Mutations in a minibinder against grape UDP-glycosyltransferase 88F3

The target was UDP-glycosyltransferase 88F3 from Vitis vinifera.

Target sequence: MAASCLYAPLEKVPLIFRDVKNDAIALNGDLKESKLPKMKDAIVLYPAPGIGHLVSMVELGKLILSLYDCEFSIIVLLTTGPFDSPATTSYIDRISQTTSSISFHRFPYLPFTASPTLSRLANMFEFLSLNDYNVLQSLQQLSKASSIRAVILDSFCTSAFPLARGLGIPCSN

Starting binder: SKKSTFTLTITIVFPNGDVKTATAEVEVDDDDFDYEDFDFSVFAKPVRELLKDIFDDDDRVVVVVISFDIEPLD

Computed backbone of the complex, before any changes:
Amino acid sequence: MAASCLYAPLEKVPLIFRDVKNDAIALNGDLKESKLPKMKDAIVLYPAPGIGHLVSMVELGKLILSLYDCEFSIIVLLTTGPFDSPATTSYIDRISQTTSSISFHRFPYLPFTASPTLSRLANMFEFLSLNDYNVLQSLQQLSKASSIRAVILDSFCTSAFPLARGLGIPCSN
Amino acid sequence: SKKSTFTLTITIVFPNGDVKTATAEVEVDDDDFDYEDFDFSVFAKPVRELLKDIFDDDDRVVVVVISFDIEPLD
């Protein structure tokens, strides 16, 4: 059963972007000069906040790498905000040190005050929708550095669905 | 005993608008469940079945929606 999906407007997402990628500073400027080695195809993962969602999505990424042997790069987009687990940073550090095909792209911290009139789930959907321009900018920058083959969204991250679809359909919306 | 179902639901939306959905589930022990110790290869067959077409001859981006759920059996 698919989780419930509620769309949110895209035009209200702050354009705040920070990116770190070990060993390959491919996202900082043009790639046409000294940084055009053979690029791997890329798969982008976008988990919901919380350590369980993060670990589950990363383990799915590892499964994909093991099944296809296709030299994929996996890039995990991460929100940073009040829904984070304290374990997130140490987990990311461990995966980055042990699995070189998986890298993490953390968005800037987004302060968020939960509305007392909304459920916790509704507040989480609202928080994620506020990151939509971070997602858009990340996807645009990554598409310049890699051939993006798939965007895999946690069911809570569905406000990013039209942004991911925009990559697959040339500028028709 | 404290048993739960760990369910992976995958929905693939192809560039032409076609949608495929599949669900795979396994039984887990609640009191020992640890995401990092769980063997996600149990989902290998449904993942391979659903994702095989993503990487054939199609240069367009495929969007996948993933849900992970744990629910008690009893």

All structures and binding outcomes here were computed, with no experimental measurement behind them.

1. The first round put isoleucine in place of binder Glu36, methionine in place of Phe55 and glycine in place of Val61. The glutamate had formed a salt bridge with target Arg94, the phenylalanine lay against target Ile43, Tyr68 and Phe72, and the valine against target Ile148 and Leu167. On this prediction, the mutations would make binding weaker, so the starting design remained the running best. The binder shifted and all three positions lost packing, which probably explained the decline.

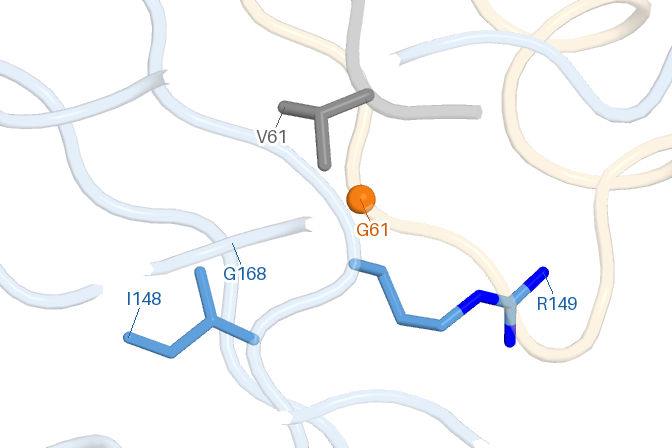
Glycine in place of Val61 near target Ile148, Arg149 and Gly168, with the old residue gray, the new orange and the target blue. Throughout, dashed lines are the polar contacts of just the one model drawn; the text goes by what most predictions agree on, which may be fewer bonds.

2. The binder's third strand, which paired with the target backbone from Arg149 to Ser155, received leucine in place of Val62, isoleucine in place of Val65 and valine in place of Ile66. Against the running best, this variant likely won on binding and was carried forward. The pairing persisted, while Ile65 reached target Phe161 and Val66 reached target Met57, suggesting a better nonpolar fit on both faces of the strand.

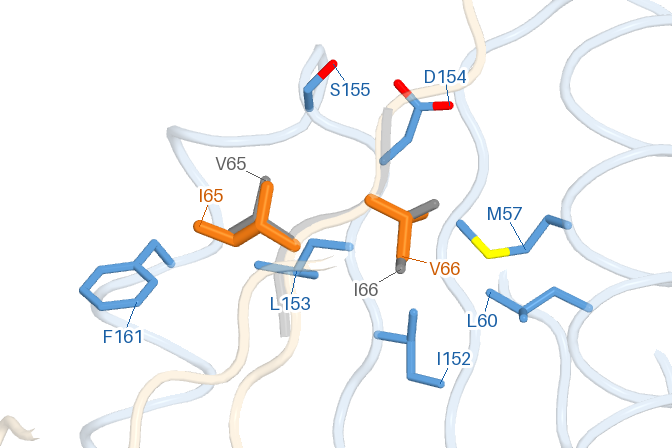
Valine in place of Ile66 and isoleucine in place of Val65, with target Met57, Leu60, Ile152 and Phe161.

3. The binder helix took tyrosine in place of Phe43 and glycine in place of Ala44; both originals had grazed target Leu63. The predicted effect on binding was strongly detrimental. Tyr43 only brushed target Ser56, Gly44 made no lasting contact, and the binder moved. Glycine may have loosened the helix, or the added hydroxyl may have fitted poorly.

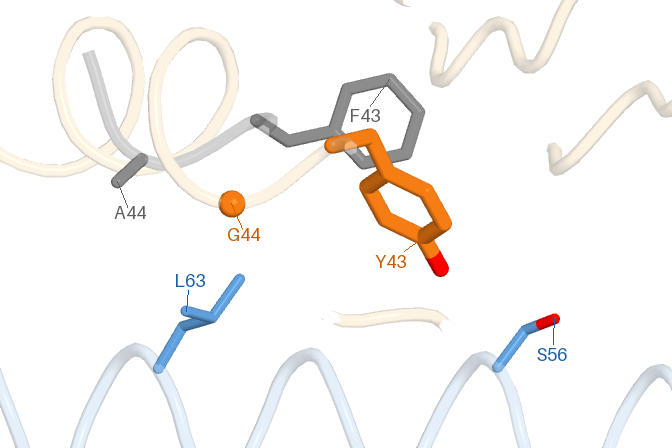
Tyrosine in place of Phe43 and glycine in place of Ala44, with target Ser56 and Leu63.

4. Arginine went in place of binder Phe40, glutamine in place of Leu51 and phenylalanine in place of Asp58. The two helix residues had covered target Ser56, Glu59 and Ile64, while the loop aspartate skimmed target Arg149. With these mutations, modelled binding weakened sharply. In a shifted pose, Phe58 packed extensively, but Arg40 approached target Arg94. Charge repulsion and a more polar helix face plausibly outweighed the new packing.

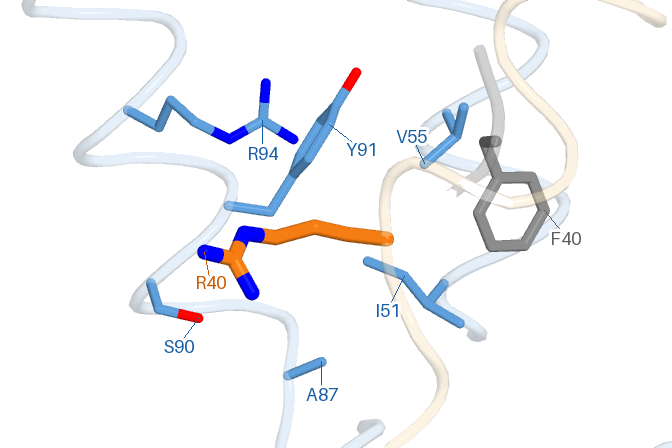
Arginine in place of Phe40, with target Val55, Tyr91 and Arg94.

5. This round placed valine in place of binder Ile10, leucine in place of Asp58 and isoleucine in place of Val66. The first two had lightly touched target Leu60 and Arg149, respectively; the third rested on target Met57, Leu60 and Ile152. The variant was predicted to associate far less readily than the running best. Ile66 kept those partners, but binder Val13 and Pro15 lost target Phe161 and Arg165. Contacts at the mutated sites did not explain so large a loss.

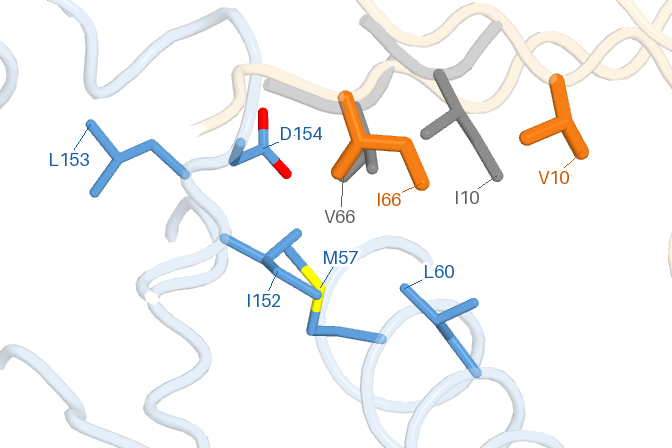
Isoleucine in place of Val66 and valine in place of Ile10, with target Met57, Leu60 and Ile152.

6. The binder's loops received valine in place of Pro15, asparagine in place of Tyr35 and alanine in place of Val61. The proline backbone had hydrogen-bonded to target Arg165, the tyrosine covered target Gly52 and Val55, and the valine met target Ile148 and Leu167. On this prediction, the mutations would make binding much weaker. None of the replacements held a steady contact, and releasing three loop contacts together was probably too costly.

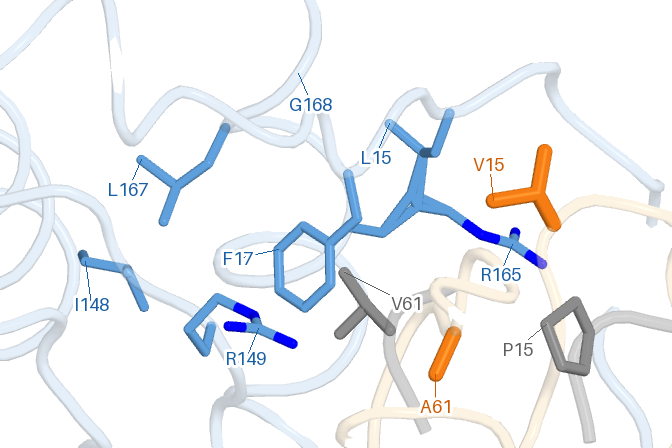
Alanine in place of Val61 and valine in place of Pro15, with target Ile148, Arg165 and Leu167.

7. Methionine was tried in place of binder Phe55, which lay among target Ile43, Tyr68 and Phe72, with leucine in place of Val61, beside target Ile148 and Leu167. Against the running best, the pair likely tied on binding and was not kept. Both replacements preserved most contacts, suggesting that these sites accepted other nonpolar shapes.

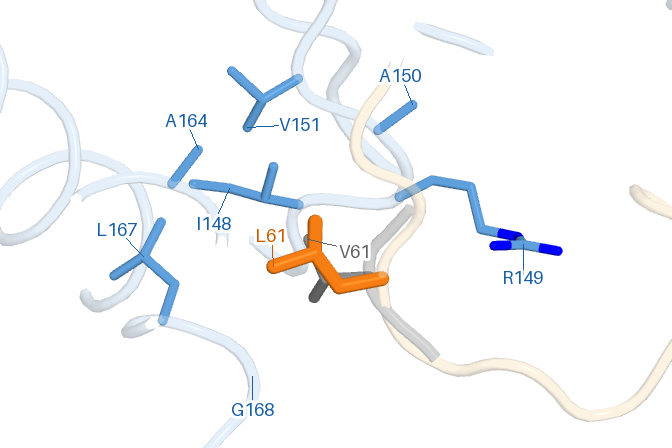
Leucine in place of Val61, with target Ile148, Ala150 and Leu167.

8. Next came alanine in place of binder Pro15, alanine in place of Asp58 and threonine in place of Val61, loop residues that had adjoined target Arg165, Arg149 and Ile148, respectively. The computed effect on binding was neutral, and the running best stood. Ala15 lost its hydrogen bond, but new ones from Ala58 to target Arg149 and from Thr61 to the target Ile148 backbone may have compensated.

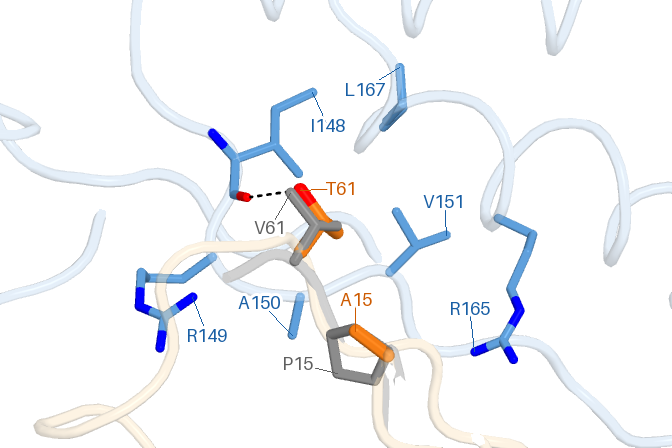
Threonine in place of Val61 and alanine in place of Pro15, with target Ile148, Ala150 and Arg165.

9. One binder loop took proline in place of Asp58 and glutamate in place of Arg60, both previously in glancing contact with target Arg149. With these mutations, predicted binding improved, and both were retained. Their contacts stayed marginal and did not explain the gain. Proline might have stiffened the loop, while glutamate might have suited the nearby positive charge.

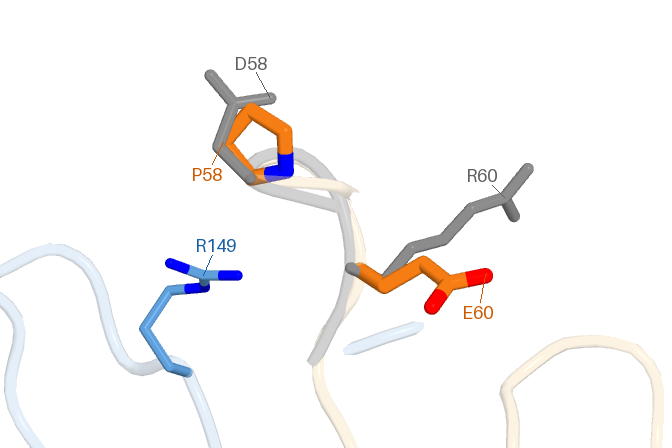
Proline in place of Asp58 and glutamate in place of Arg60, with target Arg149.

10. Proline went in place of binder Gly17, serine in place of Asp53 and methionine in place of Leu62. The first two had brushed target Arg165 and Tyr68, respectively, and the leucine leaned on target Ala150. The variant was expected to associate about as readily as the running best and was set aside. Pro17 and Ser53 made no steady contacts, while Met62 preserved the strand pairing, apparently the more important interaction.

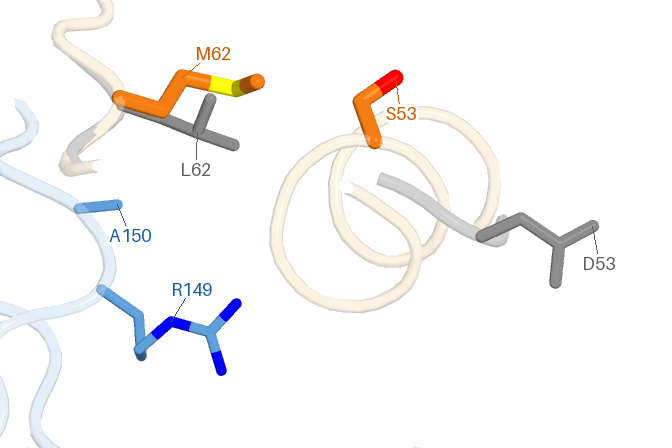
Methionine in place of Leu62 and serine in place of Asp53, with target Arg149 and Ala150.

11. This round put valine in place of binder Phe55 and arginine in place of both Asp57 and Val61. The ring had packed broadly around target Tyr68 and Phe72, the aspartate shared a backbone hydrogen bond with target Arg149, and the valine touched target Leu167 and Gly168. On this prediction, the mutations would make binding stronger, and all were adopted. Binder Val55 kept only target Tyr68, but Arg61 lay against target Ile148 and Leu167 and hydrogen-bonded to both backbones. Its long chain and donor-rich tip may have contributed, although no variant isolated it.

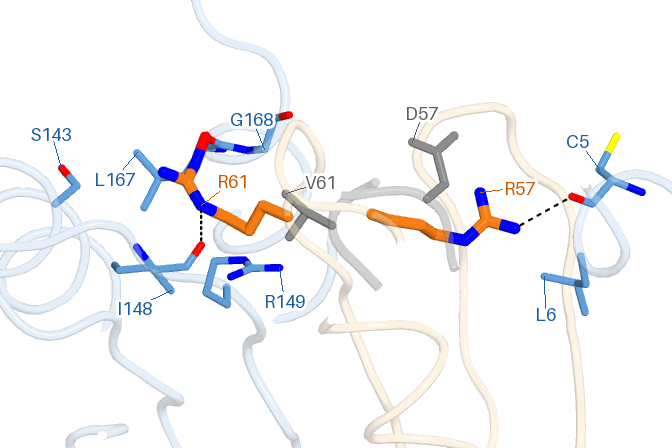
Arginine in place of Val61 and Asp57, with target Ile148, Arg149 and Leu167.

12. Tyrosine went in place of binder Phe40, phenylalanine in place of Val55 and alanine in place of Arg61. Their respective target partners had been Ser56 and Glu59; Tyr68; and Ile148 and Leu167. Against the running best, the set likely tied on binding and was dropped. Tyr40 kept its neighbors and Ala61 lost both hydrogen bonds, a cost perhaps offset by Phe55 reaching target Arg149.

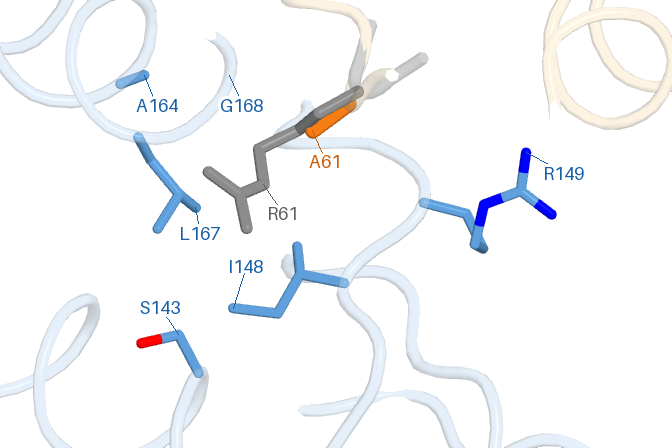
Alanine in place of Arg61, with target Ile148, Arg149 and Leu167.

13. The binder received glutamate in place of Asp18, isoleucine in place of Glu36 and valine in place of Ile65. Asp18 had no steady partner, Glu36 engaged target Val55, Tyr91 and Arg94, and Ile65 touched target Ser155. The modelled effect on binding was detrimental. Glu18 stayed free and Val65 kept its contact, whereas Ile36 lost the salt bridge and most packing, suggesting a poor fit for a branched nonpolar residue there.

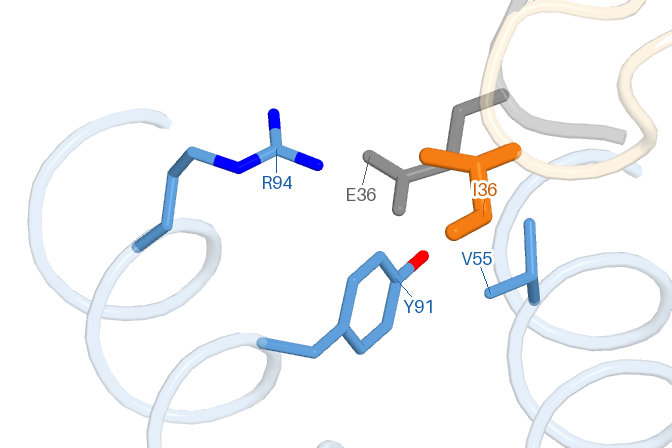
Isoleucine in place of Glu36, with target Val55, Tyr91 and Arg94.

14. Phenylalanine went in place of binder Lys20, and methionine in place of both Lys52 and Val64. Only the valine had held the target, pairing with its Val151 and Leu153 and resting on its Ile152. The variant was predicted to associate far less readily than the running best. Met64 kept these contacts, but the binder shifted and lost contacts with target Phe161 and Arg165. The longer side chain may have crowded the strand junction.

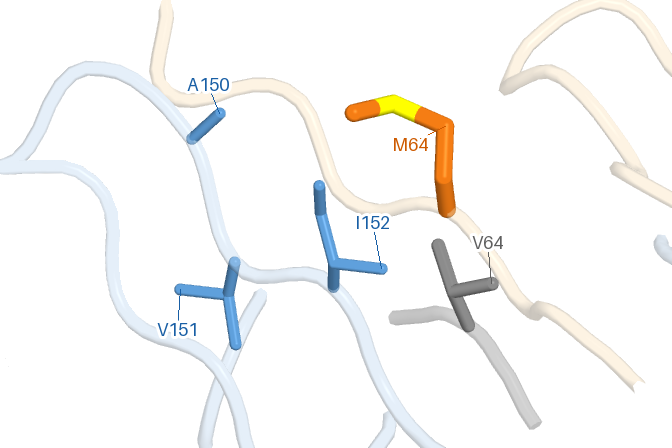
Methionine in place of Val64, with target Ala150, Val151 and Ile152.

15. Alanine was tried in place of binder Glu36, the partner of target Arg94, with methionine in place of Ile54, which lay against target Arg149 and Ala150. With this pair, computed binding held steady, and neither was kept. Met54 reached target Ile43 and Phe72, while Ala36 gave up the salt bridge. Either the new packing compensated, or the bridge mattered little.

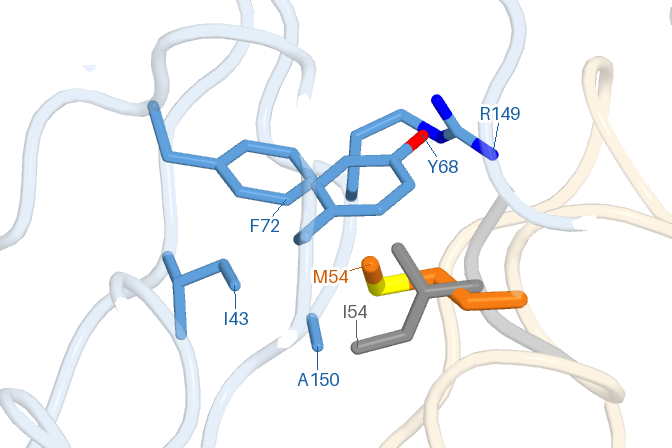
Methionine in place of Ile54, with target Ile43, Phe72 and Arg149.

16. The binder helix took methionine in place of Phe40, which covered target Ser56 and Glu59, and isoleucine in place of Val47, which nestled among target Leu60, Leu63, Ile64 and Leu67. On this prediction, the mutations would make binding much weaker. Met40 added target Leu63, but Ile47 lost target Ile64, and binder Glu36 lost its packing. Removing the ring or enlarging the valine may have unseated the helix.

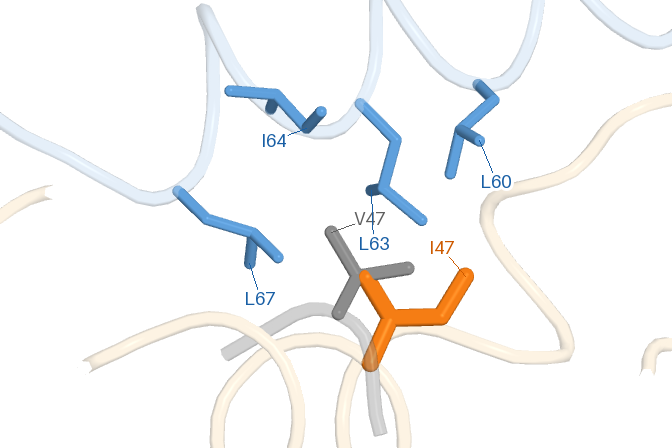
Isoleucine in place of Val47, with target Leu60, Leu63, Ile64 and Leu67.

17. Leucine went in place of binder Phe43, valine in place of Ile54 and tyrosine in place of Phe68. The first had grazed target Leu63, the second met target Arg149 and Ala150, and the third touched target Ser56. Against the running best, the set likely lost heavily on binding. Val54 gained target Phe72 and Tyr68 gained target Met57, yet binder Ala44 and Val47 lost target Leu67 and Ile64, respectively, hinting at disturbed helix packing.

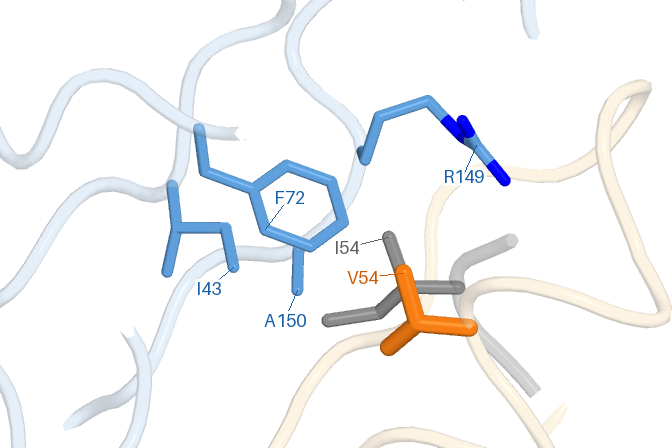
Valine in place of Ile54, with target Ile43, Phe72, Arg149 and Ala150.

The best design overall combined the mutations of rounds 2, 9 and 11, and was predicted to bind far better than the start, with a confidently modelled interface.

Final binder: SKKSTFTLTITIVFPNGDVKTATAEVEVDDDDFDYEDFDFSVFAKPVRELLKDIVDRPDERLVVIVSFDIEPLD

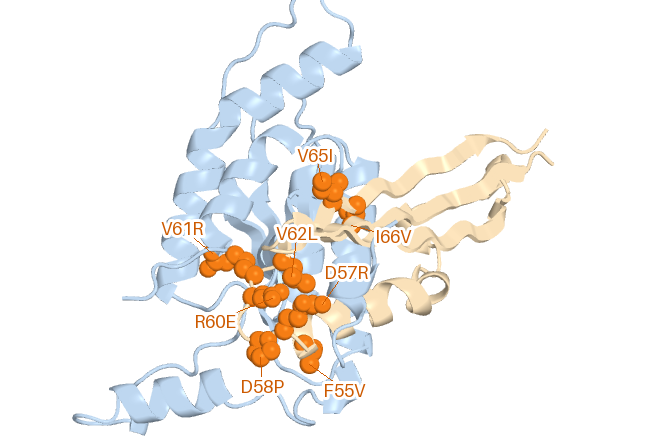
The final complex, with the target pale blue, the binder pale orange and side chains that differ from the start as orange spheres.

The predictions favored a binder whose residues 62 to 66 paired with the target backbone from Arg149 to Ser155, with compact valines at binder positions 64 and 66 against target Ile152. They also favored a nonpolar helix face, with Ala44, Val47 and Leu51 covering target Leu60, Leu63, Ile64 and Leu67, and aromatic residues at binder positions 35 and 40 farther along that target helix. In the binder loop near target Ile148 and Arg149, the preferred combination included Pro58, Glu60 and a backbone-bonding Arg61, although positions 55 and 61 accepted several side chains.

Disfavored designs carried glycine or polar residues on the binder's helix face, larger residues at positions 47, 64 or 66, a nonaromatic residue at 35 or 40, or isoleucine at 36. Many also lost the hold of binder residues 13 to 15 on target Phe161 and Arg165. Because every round combined mutations, these single-position preferences remained inferences.